The target is a DUF3052 family protein from Parenemella sanctibonifatiensis.

Target sequence: MTQPVADQMNIRRGDRLWIHATEGVRADIAEDIADGVELVDGAEGATVVCVALRAKADFDQLFANHSDKLPHFRAVWLAYPRGSRAGLDEETLGDLLETRGWKLGGHVAIDDLWSAVEALQA

Starting nanobody, numbered sequentially along the chain: QVQLQESGGGLVQPGGSLRLSCAASGSLAKYNIMGWYRQTPGNQRELVATITNRGRTNYADSLKGRFTISRENAENTVYLQMNSLKPEDTAIYYCKYLLFTEDDGSEAYWGQGTQVTVSS

Structure prediction before any mutation:
Amino acid sequence: MTQPVADQMNIRRGDRLWIHATEGVRADIAEDIADGVELVDGAEGATVVCVALRAKADFDQLFANHSDKLPHFRAVWLAYPRGSRAGLDEETLGDLLETRGWKLGGHVAIDDLWSAVEALQA
Amino acid sequence: QVQLQESGGGLVQPGGSLRLSCAASGSLAKYNIMGWYRQTPGNQRELVATITNRGRTNYADSLKGRFTISRENAENTVYLQMNSLKPEDTAIYYCKYLLFTEDDGSEAYWGQGTQVTVSS
Repeated sequence: MTQPVADQMNIRRGDRLWIHATEGVRADIAEDIADGVELVDGAEGATVVCVALRAKADFDQLFANHSDKLPHFRAVWLAYPRGSRAGLDEETLGDLLETRGWKLGGHVAIDDLWSAVEALQA
Repeated sequence: QVQLQESGGGLVQPGGSLRLSCAASGSLAKYNIMGWYRQTPGNQRELVATITNRGRTNYADSLKGRFTISRENAENTVYLQMNSLKPEDTAIYYCKYLLFTEDDGSEAYWGQGTQVTVSS
């Protein structure tokens, strides 16, 4: 059996986790977090963020609006719907990240519909 | 809007027990996470315990074993059983209700707090 999703995302004791994603993604992650991980309702004070992106415009807006905050999270996860008509996938997100001086880290299948990639500063 | 009604706080001697209750009402969500936080003056609220509406519990490391969180979904009520209380458990205890909105966001609702005092 595979590790719980939160473990694959390296979410661990002491983290303050903000999930800006669909109810299903939030529930799947929330049911698997370890003791000592706190779910928070916004980016303020968060150490790990998971943000759903449905189209390239969402990526652009995230980086345009939050470029000064993103480097300070311990981890940034970008969730995307698999098979999206908007063309987001692991390869496309890797290309988009490179244009911003970032790179791909890990990747996880969250559930049947959603995957996530880790965004690392290059 | 969600309203939270806390009860069960008070004064207790070291080694004693208290049971906190928090009932949620209003526009409740199907999937939600309820829990307890505590706060001493000059400090940020700290996690005590949470429980999902599917029963998954999450405790602060130092409190596991002494405190037990549970919930009654039919009444949208969460409980915190606090045993073997110590003076350092003295704090205002806040109930929290966390729900997820349709725009991928989340909202947290907080009770007004109930004082727990552990002293002789």

All structures and binding outcomes here come from computer predictions, not measurements.

## Proline at 58

The nanobody's N58, in CDR2, touches target D35 and hydrogen-bonds to the target backbone at A34, G36 and V37. What does N58P do? It scores far below the starting sequence, which remains the parent sequence, and yields no reliable binding pose. Proline lacks the amide for those bonds and may also distort the backbone.

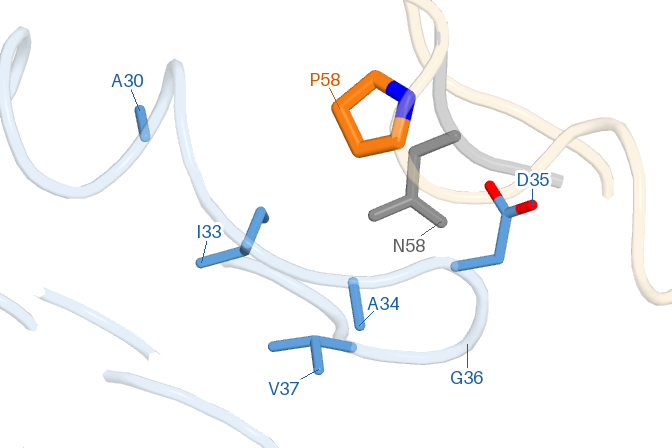
N58P overlaid on the parent pose near target A34 to V37, with the old side chain gray, the new one orange and the target blue. Throughout, dashed lines are the polar contacts of just the one model drawn; the discussion ignores those that don't recur across predictions.

## Lysine at 56

R56, in CDR2, lies against target E31 and D32 and bonds to the backbone of target E31 and I33. How does R56K compare? Predicted affinity is higher, and this design becomes the parent sequence. Lysine keeps the E31 packing and the I33 bond, while binder K64 now packs against target D35. A slimmer cation may fit this acidic patch more easily, though the contacts alone do not explain the gain.

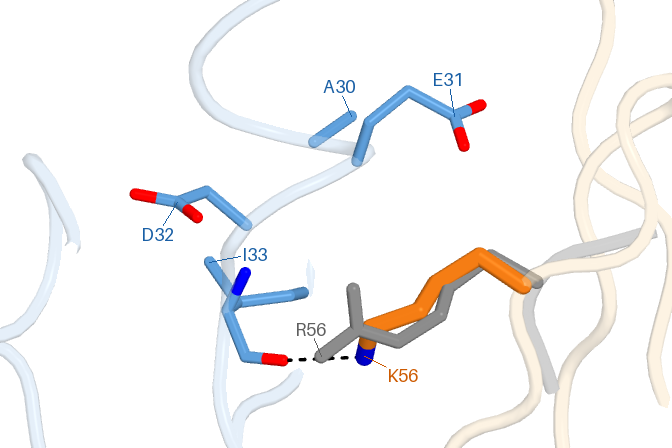
R56K beside target E31, D32 and I33.

## Glycine at 104

D104, in CDR3, touches target H20 and A21, makes backbone bonds to A21 and R26, and forms a salt bridge with the target's R54. What follows from D104G? The design is inferior by the score. Of those contacts, only the A21 backbone bond survives, and a bond regained between binder S106 and target D41 apparently does not compensate.

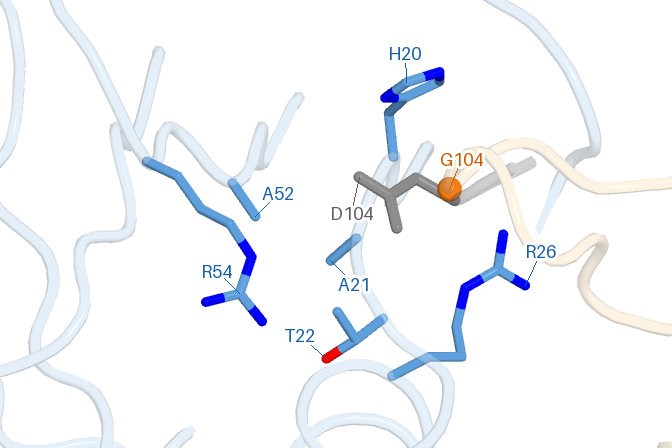
D104G near target H20, A21, R26 and R54.

## Phenylalanine at 31

Y31, in CDR1, rests on A27 and E31 of a target helix and hydrogen-bonds to E31. Does Y31F help or hurt? It is expected to reduce affinity. The ring now touches target E23, A27 and A30, but without a hydroxyl it loses the E31 bond, the likely cost.

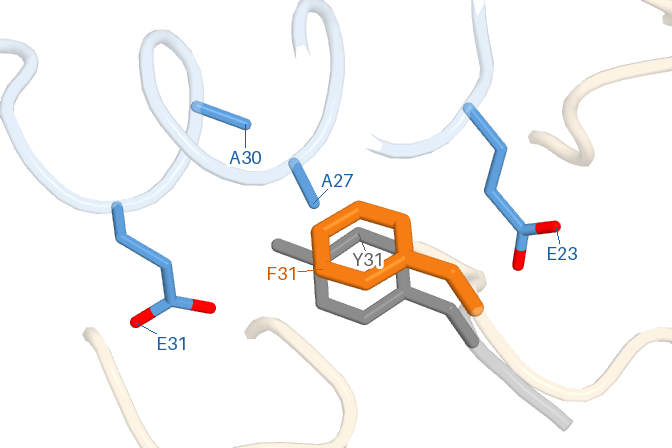
Y31F with target E23, A27, A30 and E31.

## Proline at 98

L98, in CDR3, packs against target L39. What happens with L98P? Predicted affinity is much lower, and the model cannot place the nanobody with confidence. Proline probably disturbs the strand leading into CDR3, besides giving up leucine's hydrophobic reach.

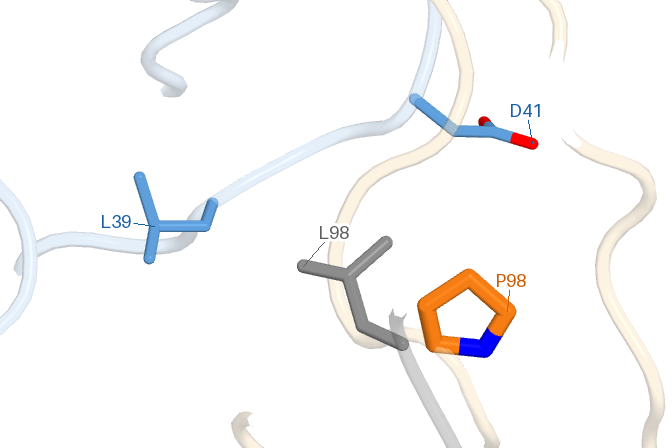
L98P overlaid on the parent pose near target L39 and D41.

## Phenylalanine at 98

How does the same leucine, with its contact to target L39, compare with L98F? The mutation is predicted to boost binding, so it joins R56K in the parent sequence. The ring spans target L39, V40 and D41. Covering more of this partly hydrophobic loop seems to outweigh the lost packing of binder K64 on target D35.

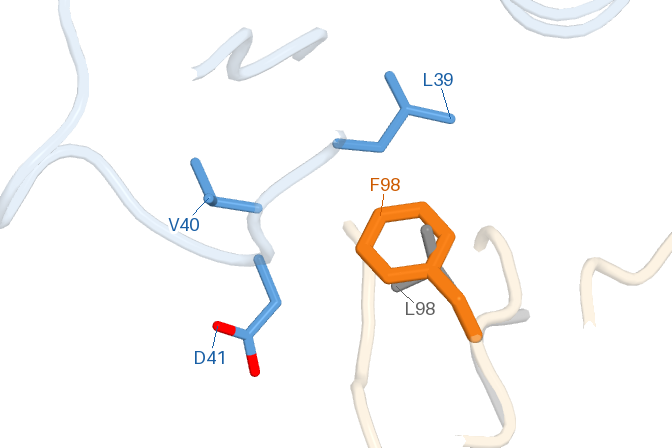
L98F beside target L39, V40 and D41.

## Valine at 31

In this parent sequence, Y31 covers target A27, A30 and E31 and still bonds to E31. Where does Y31V land? It falls far below the parent by the score. Valine only grazes target E23 and appears too short to supply either the packing or the bond.

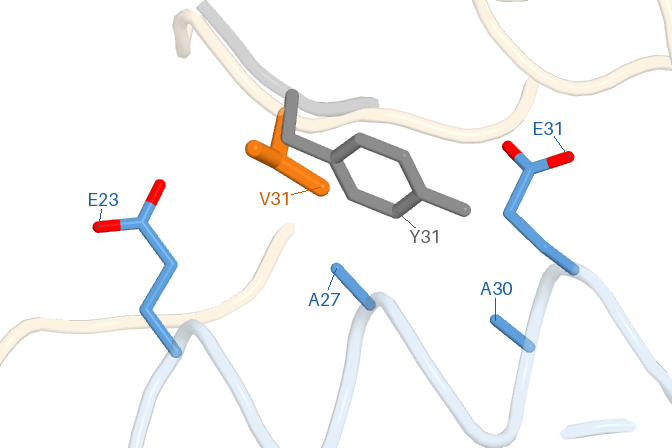
Y31V with target E23, A27, A30 and E31.

## Leucine at 100

F100, in CDR3, leans on R26 in the target helix. What is the effect of F100L? It is expected to reduce affinity sharply. Leucine touches target E23 and R26, while binder A108 loses its backbone bond to target D41. An aromatic face may suit arginine better and help hold CDR3 in position.

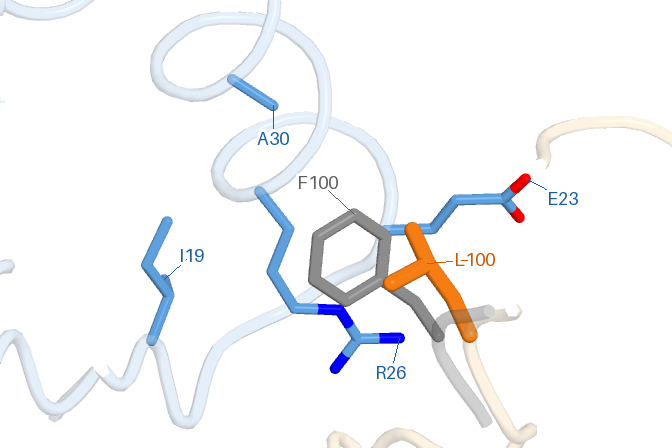
F100L near target I19, E23, R26 and A30.

## Tryptophan at 31

Y31W puts a larger ring where tyrosine meets target A27, A30 and E31. How does it fare? This design scores below the parent sequence. Tryptophan retains only A30. Binder I33 gains packing on target L39, but binder K56 loses its packing on E31 and Y59 its bond to target G36, suggesting that the bulk shifts neighboring contacts.

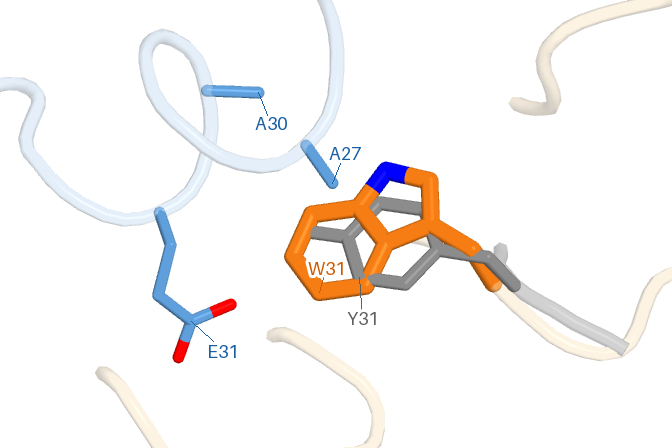
W31 replacing tyrosine (Y31W) near target A27, A30 and E31.

## Methionine at 33

The nanobody's I33, in CDR1, only brushes target A30 and L39. What might I33M bring? Predicted affinity drops steeply. Methionine does pack against L39, but binder Y31 loses contact with A30. The branched isoleucine may support the surrounding binder residues, although the contacts hardly account for so large a drop.

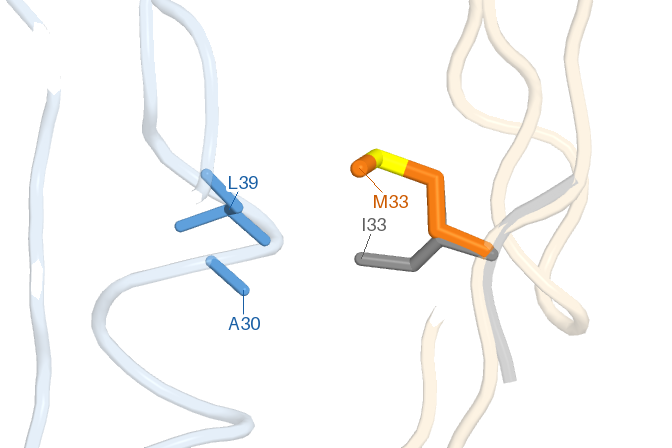
I33M near target A30 and L39.

## Histidine at 104

D104 now touches target H20 and A21, bonds to the A21 backbone and pairs with the target's R54. Which way does D104H move the score? It is predicted to diminish binding. Histidine keeps the H20 and A21 contacts and adds target T22, but loses the salt bridge. Extra bulk seems a poor exchange for the charge.

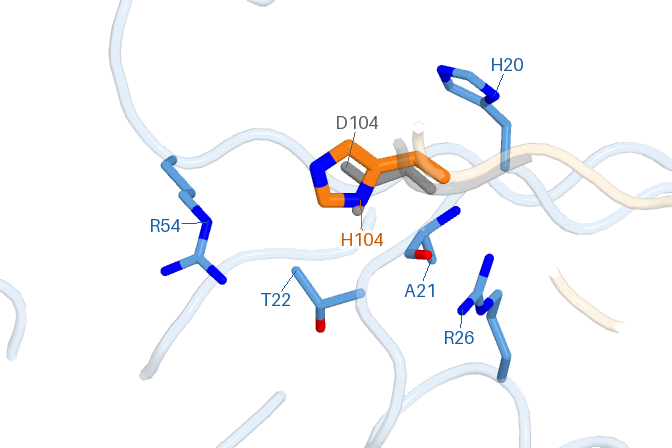
D104H with target H20, A21, T22 and R54.

## Phenylalanine at 31, with F98

With L98F in place, Y31 packs on target A27, A30 and E31 and bonds to E31. What does Y31F do here? It is inferior by the score. The ring keeps all three packing partners, and binder I33 gains packing on target L39. With only the hydrogen bond missing, the hydroxyl looks like the feature that matters.

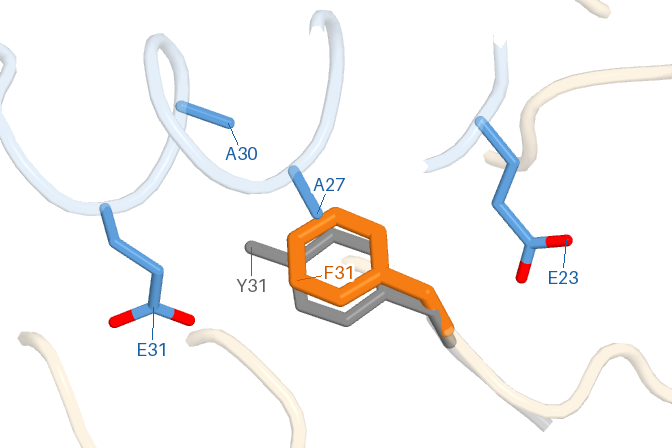
Y31F against target A27, A30 and E31.

## Glycine at 58

N58 currently touches target D35 and bonds to the backbone of target G36 and V37. What comes of N58G? The design scores far below the parent sequence. Glycine makes just a glancing contact with D35 and neither bond, which suggests that the amide anchors this target loop.

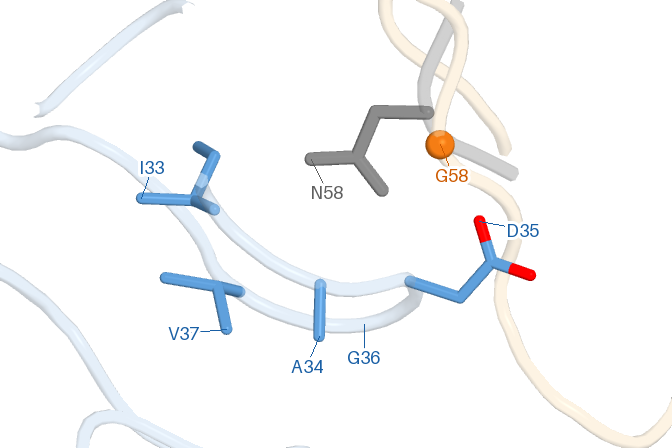
N58G beside target D35, G36 and V37.

## Arginine at 33

I33R brings a charge to the binder position that lightly touches target A30 and L39. What is the result? It is predicted to diminish binding greatly, and no dependable pose emerges. A long cation is probably hard to accommodate among these nonpolar residues.

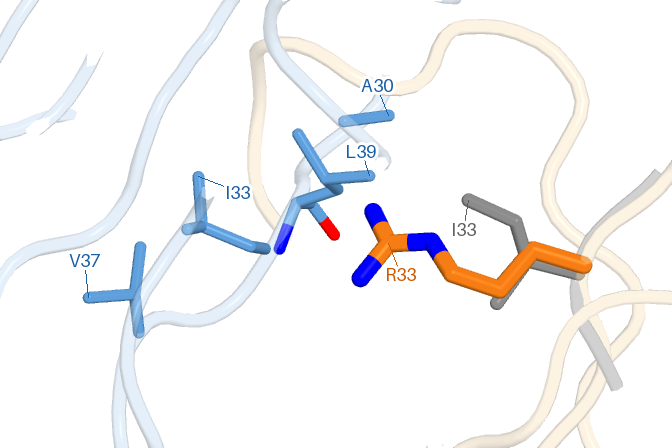
I33R overlaid on the parent pose near target A30, I33, V37 and L39.

## Arginine at 59

Y59, in CDR2, uses its backbone to bond with target D35 and G36. How does Y59R perform beside that aspartate? Predicted affinity is lower. Both backbone bonds persist, but the binder's framework K64 loses its salt bridge to D35. The added positive charge may push that lysine away.

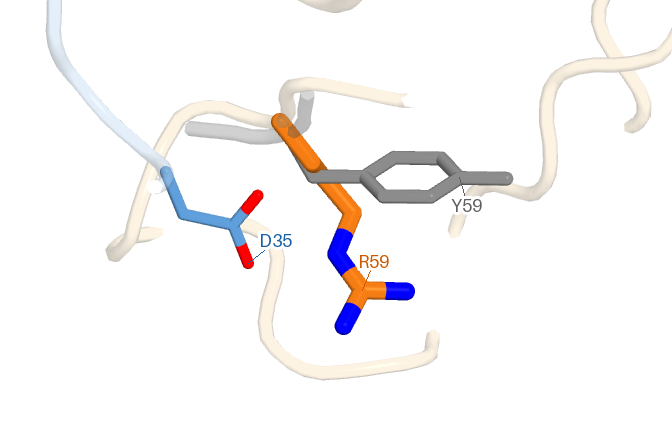
Y59R near target D35.

## Isoleucine at 58

N58I places a hydrophobic side chain where asparagine touches target D35 and bonds to G36 and V37. How does the trade work out? The design is far inferior by the score. Isoleucine packs on target I33 and D35 but makes neither bond, and the binder's framework L47 loses target G36. Packing apparently cannot replace the amide.

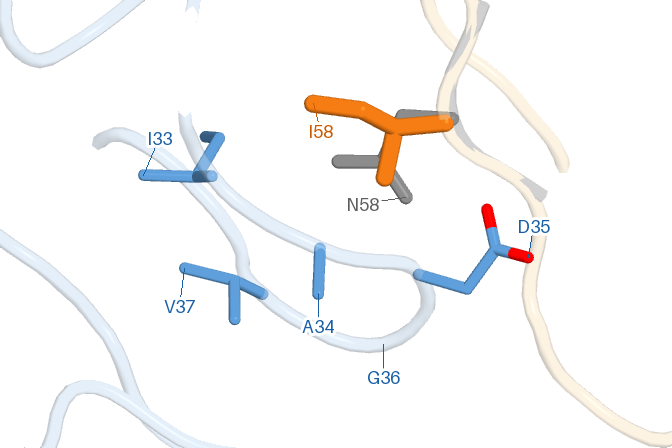
N58I along target I33 to V37.

## Glycine at 104, with F98

D104 still contacts target H20 and A21 and bridges to the target's R54. What does D104G do in a parent sequence containing L98F? It is expected to enhance affinity and is carried forward. Glycine keeps only the A21 backbone bond, and binder G105 loses its bond to target R26, so the contacts do not explain the gain. This mutation scored below its parent before L98F, so perhaps flexibility helps only once F98 steadies CDR3.

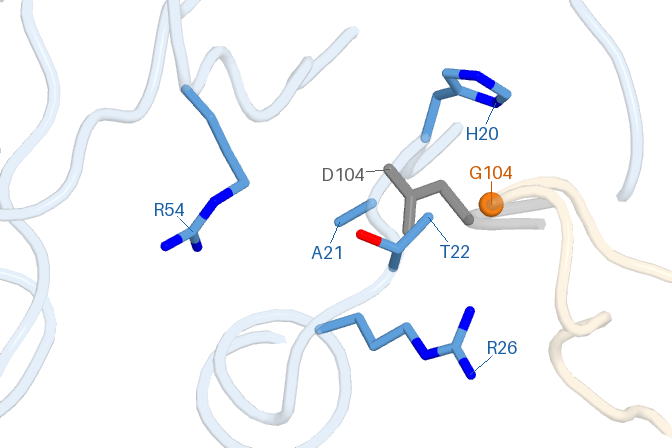
D104G with target H20, A21, R26 and R54.

## Isoleucine at 52

T52, in CDR2, both touches and hydrogen-bonds to target E31. What about T52I? Predicted affinity is far lower, with no trustworthy pose. Isoleucine keeps the branching but removes the hydroxyl, probably crowding the glutamate with nonpolar atoms.

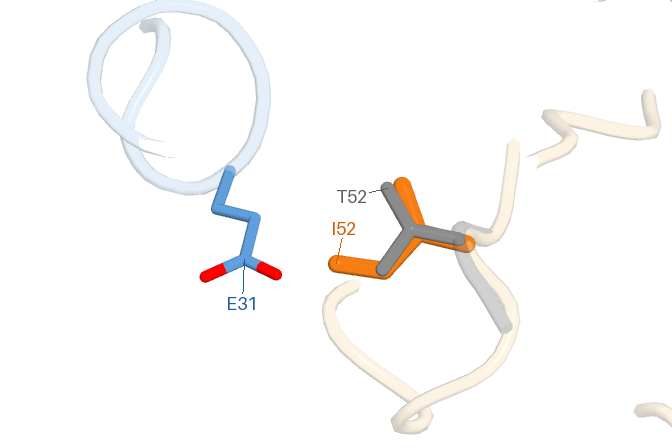
T52I near target E31.

## What the target favors

The best design is R56K + L98F + D104G. It scores far above the start, and its predicted interface is moderately confident.

Final sequence: QVQLQESGGGLVQPGGSLRLSCAASGSLAKYNIMGWYRQTPGNQRELVATITNRGKTNYADSLKGRFTISRENAENTVYLQMNSLKPEDTAIYYCKYFLFTEDGGSEAYWGQGTQVTVSS

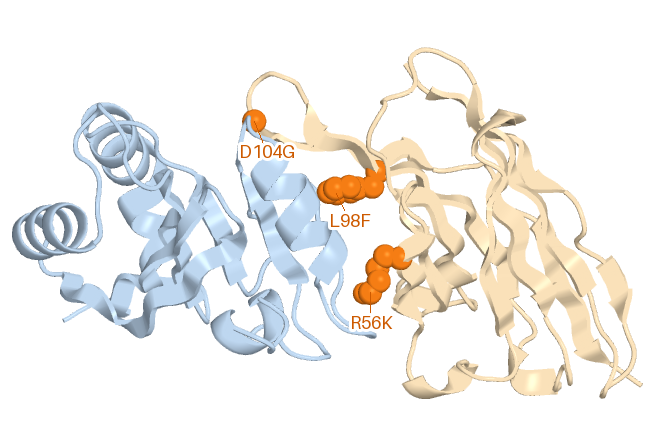
The final complex, with the target pale blue, the nanobody pale orange and the mutated side chains as orange spheres.

At the target helix, the predictions favor hydroxyls on binder Y31 and T52 for target E31, lysine over arginine at binder 56, and an aromatic F100 against target R26. Along the following loop, they favor the binder's N58 amide for the target backbone and F98 across target L39 to D41. Framework residues add polar contacts: binder Y37 to target E38, D61 to target R13 and K64 to target D35.

On the binder, the predictions argue against proline at 58 or 98, methionine or arginine at 33, arginine at 59, histidine at 104, and giving up the hydrogen bonds at 31, 52 and 58. They favor glycine at 104 only with F98 present.